The target is a MarR family transcriptional regulator from Bacillota: MNMTYHNLMFENQTLFSKMVFSYLMPHALSIGQPKVLEYLSEHDGCMQKDIAQCCMIEPASVTSLLTKMEKDGLVIRKELHNNRRNLYVYLTDLGREKAKYVNEVFSQVESHALDGLSEEEKRFLLELLAKINGNMKDKNI

The starting design is a 74-residue minibinder: MTLEELKSIAEFLGSPDFFNFFDGGMRQIRLAKERGELSEEDAERFARRMNAMFEAHNAFWDAYHELKKEAAAQ

In silico complex, binder last:
């Protein structure tokens, strides 16, 4: 049992990701799609570049991922003002259905992971994680 | 190769490990171009190879799920 921060964070991330994927695979959702579907469920009609920035995915990877998702009928992309750099991304009806399922899976796995914590402990945990996240985004040592 | 063996390949291809490999590859290509280690033409060539791998992975993934759907219908 290793109680260091990095051991727990690495193991928790691995276990969380595996559990989420176990629910997603039967629905033919690969792990790259859930972050995009979750984002679009809250930002339908956003620009493709916003997906890359907010999901922290390389722009070229987002293009490839969205091309696959469009082929699968989950999204559509529209050019505004005939400008291919300004592609806007919308969920289809199937995409919204899948996004809802993704959100339910995230919620279920998160509730399982946090089981046994009080509401105050959950709140404090998030505050601590947000502080750590801020430190990691600050590249000045 | 059994359906169970195909499942393990599909699980890897749909997993975070494959996506991190693909996305990481695209990042490294961009960084190498920005550092002057790759020309724009060479960076585009390697990005096309990364995309070809992503497309091959999609084809395997789609075939697996189509086969699984057919097996469930029987």
């Amino acid at each position: 049992m290793n109680m260091t921060y990095h051991n727990l964070m690495f193991e928790n991330q691995t276990l969380f990701s595996k559990m989420v994927f176990s629910y997603l695979m039967p629905h033919a959702l690969s792990i790259g799609q859930p972050k995009v579907l979750e984002y679009l469920s809250e930002h339908d009609g956003c620009m493709q570049k916003d997906i890359a920035q907010c999901c922290m995915i390389e722009p070229a990877s987002v293009t490839s991922l969205l091309t696959k998702m469009e082929k699968d009928g989950l999204v559509i992309r529209k050019e505004l003002h005939n400008n291919r750099r300004n592609l806007y991304v919308y969920l289809t009806d199937l995409g919204r259905e899948k996004a809802k399922y993704v959100n339910e899976v995230f919620s279920q796995v998160e509730s399982h992971a946090l089981d046994g914590l009080s509401e105050e402990e959950k709140r404090f945990l998030l505050e601590l994680l947000a502080k750590i996240n801020g430190n990691m985004k600050d590249k000045n040592i | 190769m059994t359906l169970e063996e195909l499942k393990s390949i599909a699980e890897f291809l749909g997993s975070p490990d494959f996506f991190n490999f693909f996305d990481g590859g695209m990042r490294q290509i961009r960084l190498a171009k920005e550092r002057g280690e790759l020309s724009e033409e060479d960076a585009e060539r390697f990005a096309r190879r990364m995309n070809a791998m992503f497309e091959a992975h999609n084809a395997f993934w789609d075939a697996y799920h189509e086969l699984k759907k057919e097996a469930a219908a029987q």

The site includes target F21 and M25 on a helix, a loop from A28 to G32, a second loop carrying I57 and E58, and a helix bearing S61, S64 and L65. Three binder helices face it. All structures and binding outcomes here are computed, and none has been tested experimentally. Each step mutates the template, meaning the best binder so far.

We begin with D23->I and W61->V. Binder D23 hydrogen-bonds to target S61 and the E58 backbone, while W61 covers target F21, M25 and A28 through S30. Would dropping this pair mean missing a better binder? No, predicted binding falls sharply, and no reliable complex emerges. Isoleucine cannot make aspartate's hydrogen bonds and valine is far smaller than tryptophan, so either could be responsible.

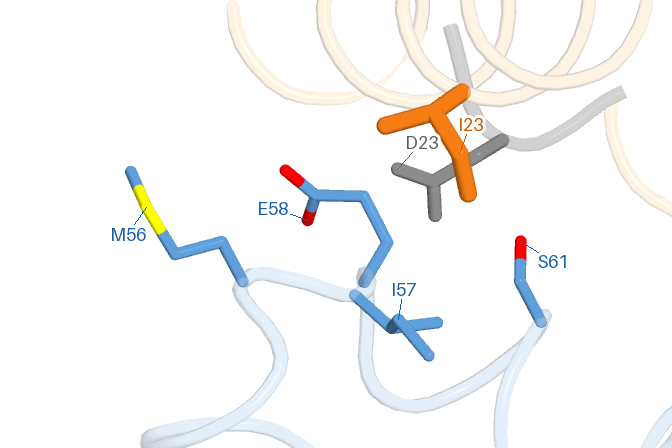
D23->I near target I57, E58 and S61, with the old side chain gray, the new one orange and target residues blue. Only one of the repeated predictions is pictured each time, with dashes for its possible hydrogen bonds; only those that persist from model to model count as bonds in the text.

Next come F19->I and N51->F. On helix 2, F19 rests against target I31, G32, I57 and L65; on helix 3, N51 hydrogen-bonds to target S64. Would you regret ordering this variant? Probably, since modelled binding is much worse and its placement uncertain. Putting a bulky ring where a polar partner meets serine may be the problem, though F19->I could contribute.

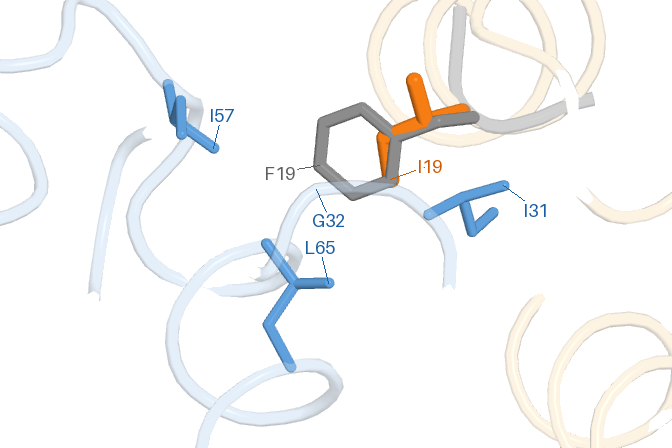
F19->I beside target I31, G32, I57 and L65.

E11->D and F22->L shorten a helix 1 residue touching target M25 and a helix 2 residue lying on target S61 and S64. Is this a gain-of-binding variant? No, it is predicted to lose binding. D11 only grazes target F21 and M25, and L22 only brushes S61. Both seem too short for their surfaces.

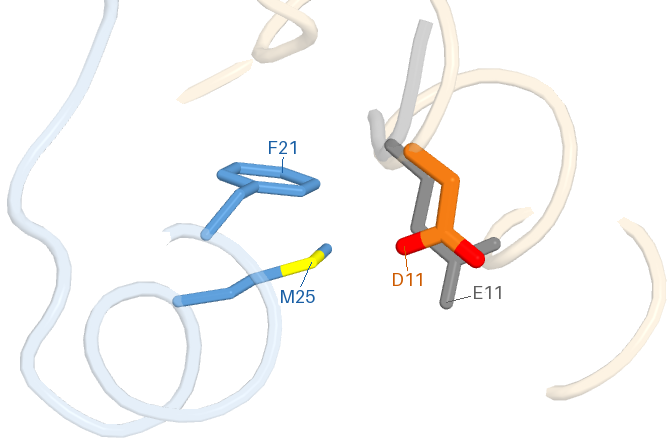
E11->D with target F21 and M25.

Now take F19->L, at the ring touching both target loops and L65, with K68->R, where the binder's lysine skims target P26. Would skipping them cost us an improvement? No, computed binding is about the same, so the template stays. L19 keeps target I31 and G32 but loses I57 and L65, and R68 makes only faint contact. Binder F18 and H57 settle against I31, perhaps compensating.

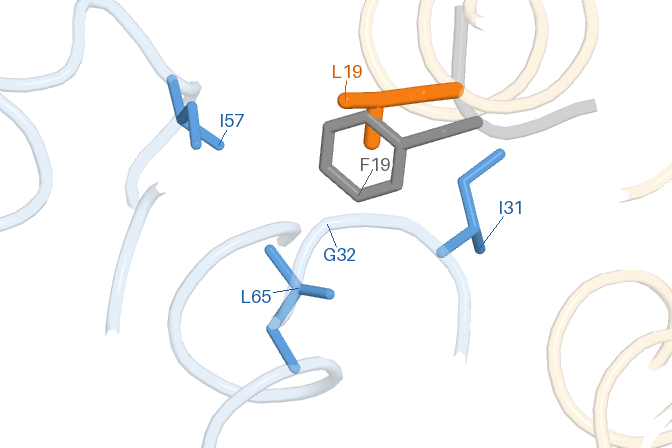
F19->L among target I31, G32, I57 and L65.

F22->L returns with R30->H, changing the ring over target S61 and S64 and an arginine salt-bridged to target E58. Is this an order you would regret? Probably: predicted binding drops steeply, with no dependable pose. Histidine is shorter and mostly uncharged, so a lost salt bridge may compound the smaller side chain at 22.

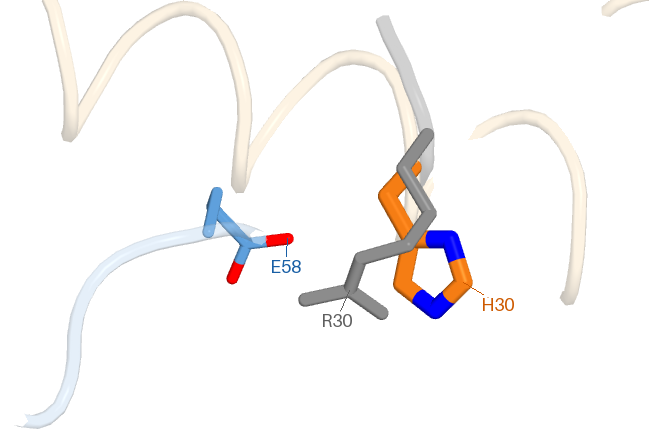
R30->H next to target E58.

R30->M changes that same partner of target E58, while D62->L replaces an aspartate that pairs with target K68 but sits near the like-charged target D72. Does the pair gain binding? No, the prediction is far worse, and the binder finds no convincing position. Removing two salt bridges plausibly outweighs any relief from repulsion.

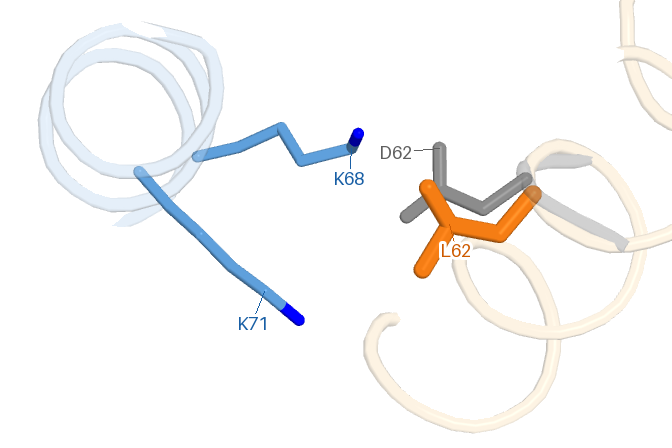
D62->L near target K68 and K71, with the variant laid onto the earlier design's pose.

On helix 3, H57->A alters a residue with no steady target contact, and W61->I replaces the broad ring over target F21, M25 and the first loop. Would leaving these out mean missing a better binder? Yes, predicted binding improves, and both enter the template. Neither new residue touches the target steadily, although binder P16 now meets target F21. The contacts do not explain the gain, but tryptophan is evidently dispensable, which turns suspicion in the first step toward D23->I.

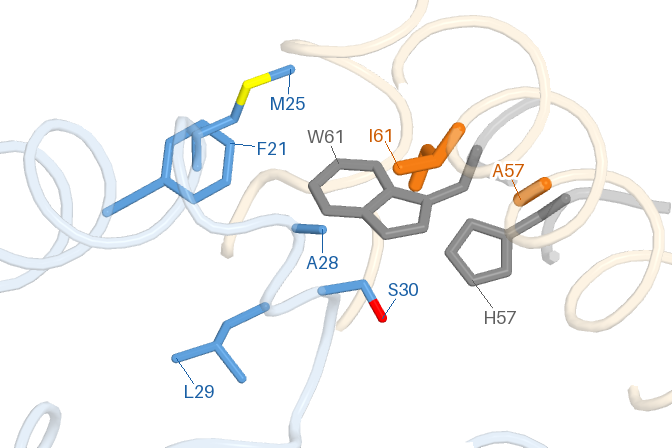
W61->I and H57->A with target F21, M25, A28, L29 and S30.

Consider N58->G and H65->V. In the new template, N58 touches target K68, and H65 lies against target M25, P26 and A28 while hydrogen-bonding to the M25 backbone. Would ordering them be a waste, binding-wise? Not really; modelled binding is essentially unchanged, and the template stands. G58 hardly reaches the target and V65 keeps only M25, suggesting that the lost contacts contribute little.

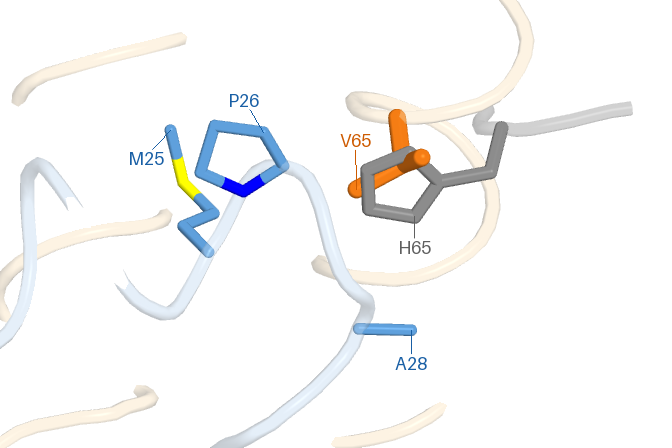
H65->V beside target M25, P26 and A28.

Y64->F removes the hydroxyl from a ring touching target M25, and H65->Y enlarges its neighbor, which bonds to that residue's backbone. Should this count as a gain? No, it is predicted to be neutral and is not kept. F64 loses steady contact, while Y65 rests on target M25 and P26 without the hydrogen bond. A larger ring here appears to offer little.

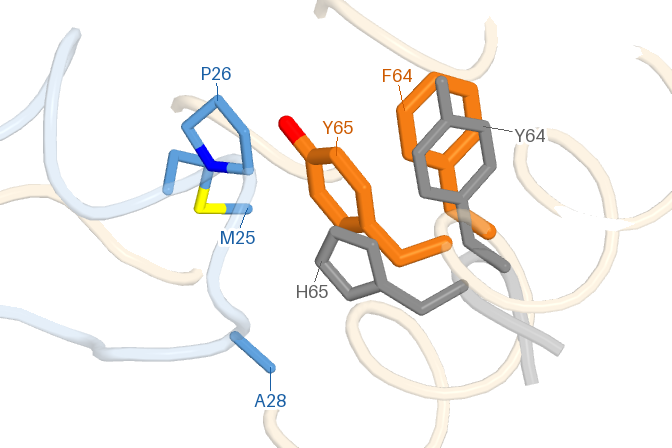
H65->Y and Y64->F with target M25, P26 and A28.

E11->L makes a contact with target M25 hydrophobic, and S15->N changes a binder loop residue that skims target F21 and I31. Would we miss anything by dropping them? No, computed binding declines. L11 sits against both F21 and M25, which looks suitable, and N15 just brushes F21. The contacts leave the decline unexplained.

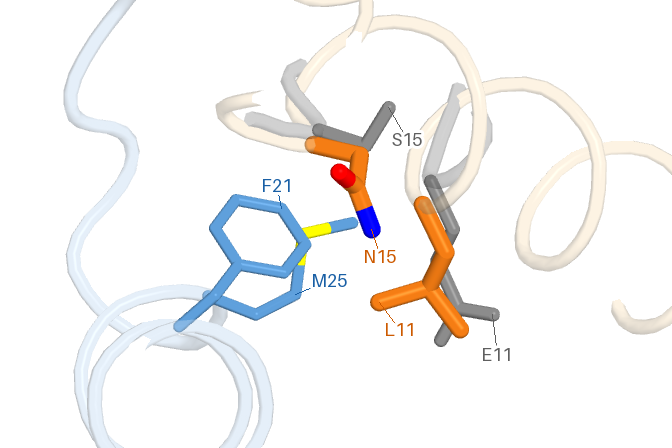
E11->L and S15->N near target F21 and M25.

What about F22->Q, at the ring on target S61 and S64, with M26->W, at a methionine against target E58 and A60? Might you regret ordering them? Probably, as predicted binding weakens. W26 adds target S61, but Q22 has no steady contact and binder N51 loses its bond to S64. Despite the serines, this surface seems to prefer an aromatic face at 22.

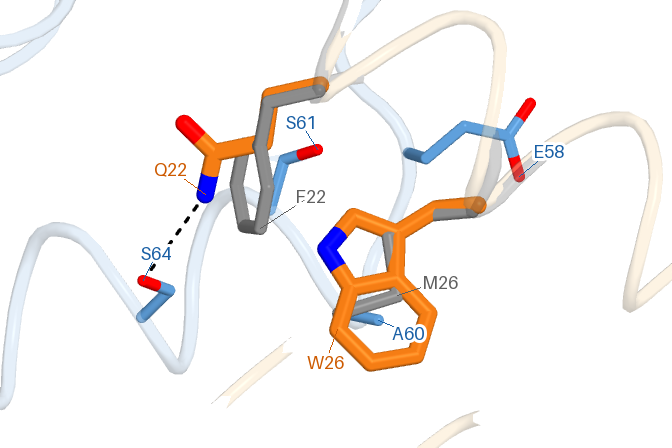
M26->W and F22->Q with target E58, A60, S61 and S64.

R27->N replaces another salt bridge to target E58, and N51->R lengthens the hydrogen-bond partner of target S64. Is binding gained? No, the model predicts a loss. N27 still hydrogen-bonds to E58 but lacks the charge, and R51 scarcely meets S64. Staying polar is apparently insufficient when charge or reach changes.

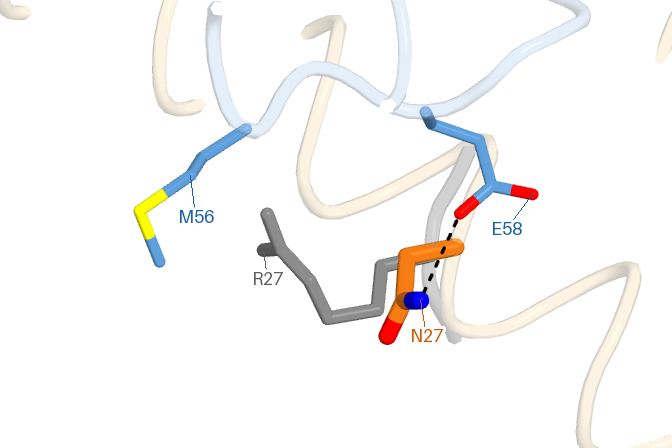
R27->N beside target M56 and E58.

F54->L trims a ring touching target I31, S64 and L65, while H65->R replaces the histidine bonded to the target M25 backbone. Would discarding this pair lose a better binder? Yes, it is predicted to bind better, and both mutations carry forward. L54 keeps only I31, but R65 hydrogen-bonds to the backbones of both M25 and L29. Arginine's reach and multiple donors may suit these carbonyls, though its effect is not isolated.

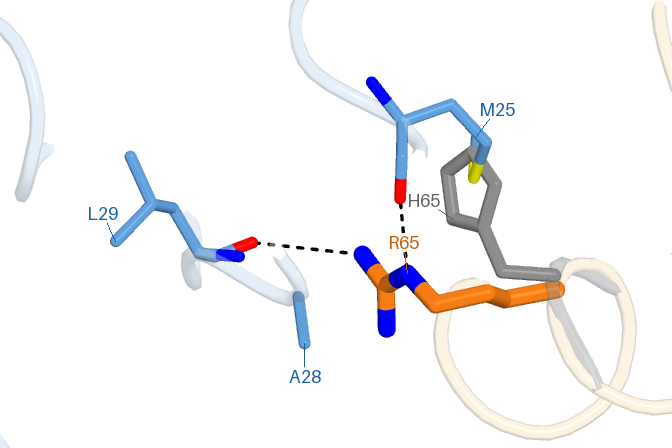
H65->R with target M25, A28 and L29, the old binder laid onto the new pose.

L13->I changes a helix 1 residue that grazes target I31, and M26->L changes one now resting on target E58. Would this order bring regret? Probably; computed binding is far worse. I13 still just grazes I31, while L26 shifts to target A60 and S61. Methionine's flexibility may fit better here, but these modest contact changes hardly explain so large a drop.

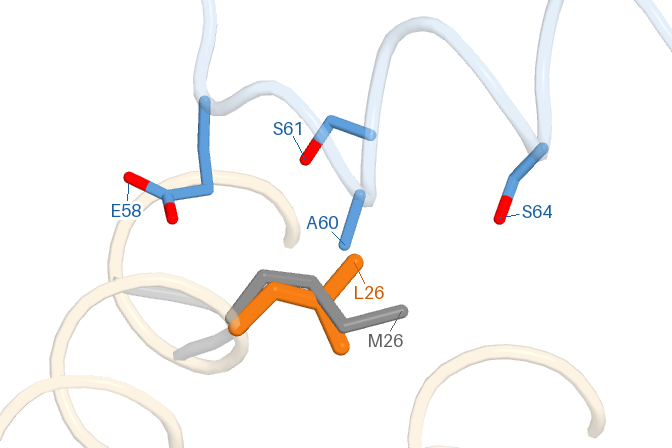
M26->L near target E58, A60, S61 and S64.

D23->K reverses the charge of the residue bonded to target S61 and the E58 backbone, and R65->K changes the donor to the target M25 and L29 backbones. Is this a gain-of-binding variant? No, predicted binding collapses, leaving no trustworthy pose. Lysine cannot accept hydrogen bonds as aspartate does, and it may span two carbonyls less well than arginine.

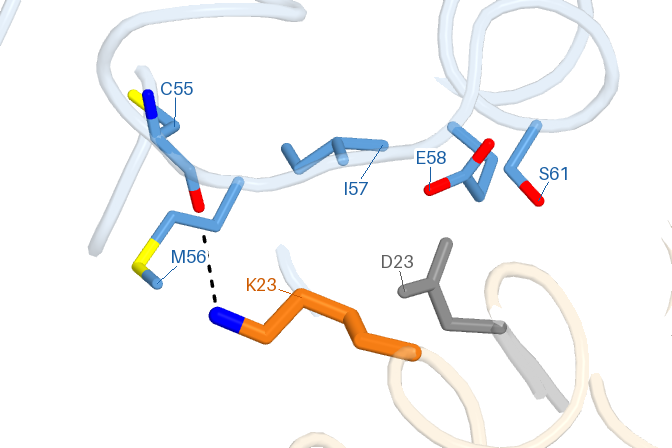
D23->K with target M56, I57, E58 and S61.

D17->L replaces a helix 2 residue in faint contact with target Q13, and N51->L replaces the amide bonded to target S64. Would omitting them sacrifice an improvement? No, modelled binding declines. L17 makes no steady contact, and L51 only brushes S64. Leucine is close to asparagine in size, so the missing hydrogen bond is a likely cause.

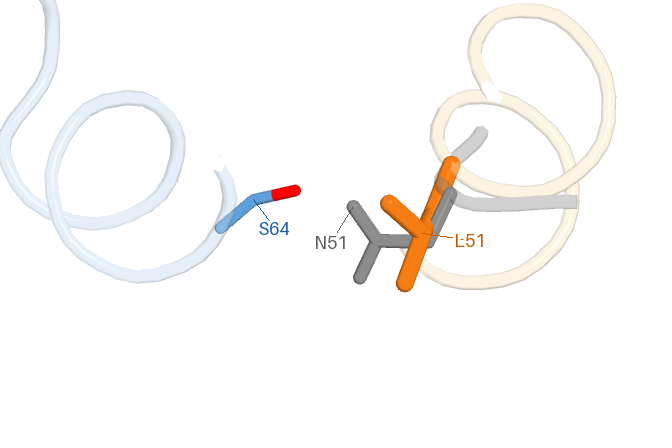
N51->L beside target S64.

F22->W enlarges a ring that now touches only target S61, and K68->R changes the binder lysine that now skims target M25. Would you regret ordering these? No, predicted binding improves, and both join the template. W22 spreads across target S61, S64 and L65, while R68 rests on M25. The wider ring may restore coverage lost when F54->L came in, though arginine could share the credit.

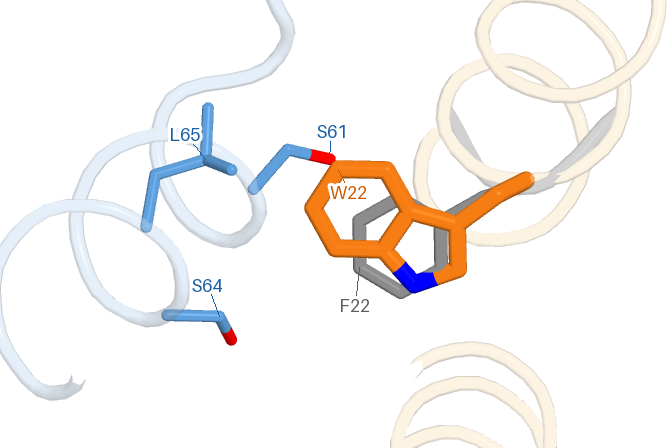
F22->W against target S61, S64 and L65.

The best design overall carries F22->W, F54->L, H57->A, W61->I, H65->R and K68->R. It has a confidently modelled interface and is predicted to bind far better than the start: MTLEELKSIAEFLGSPDFFNFWDGGMRQIRLAKERGELSEEDAERFARRMNAMLEAANAFIDAYRELRKEAAAQ

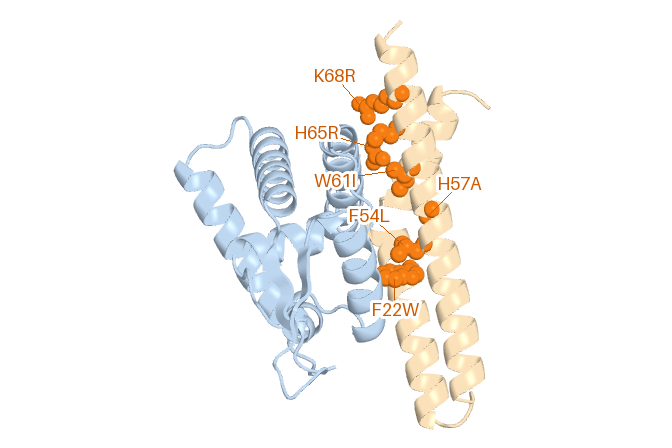
The final complex, with the target pale blue, the binder pale orange and side chains that differ from the start as orange spheres.

For this target, the predictions favor a precise polar core: binder D23 bonding to target S61 and the E58 backbone, R27 and R30 pairing with E58, and N51 bonding to S64. Beside it, they favor a large aromatic at binder position 22 and a flexible methionine at 26.

Around target I31 and F21, medium hydrophobic side chains such as binder L54 and I61 suffice, with F19 reaching toward target I57 and L65. At binder position 65, arginine offers donors to the target backbone, while Y64 and R68 lie against target M25.

The changes to avoid are removing charge opposite target E58, replacing binder D23 or N51, and putting a smaller or polar side chain at 22. Because every mutation came with a partner, these preferences remain inferences from computed pairs.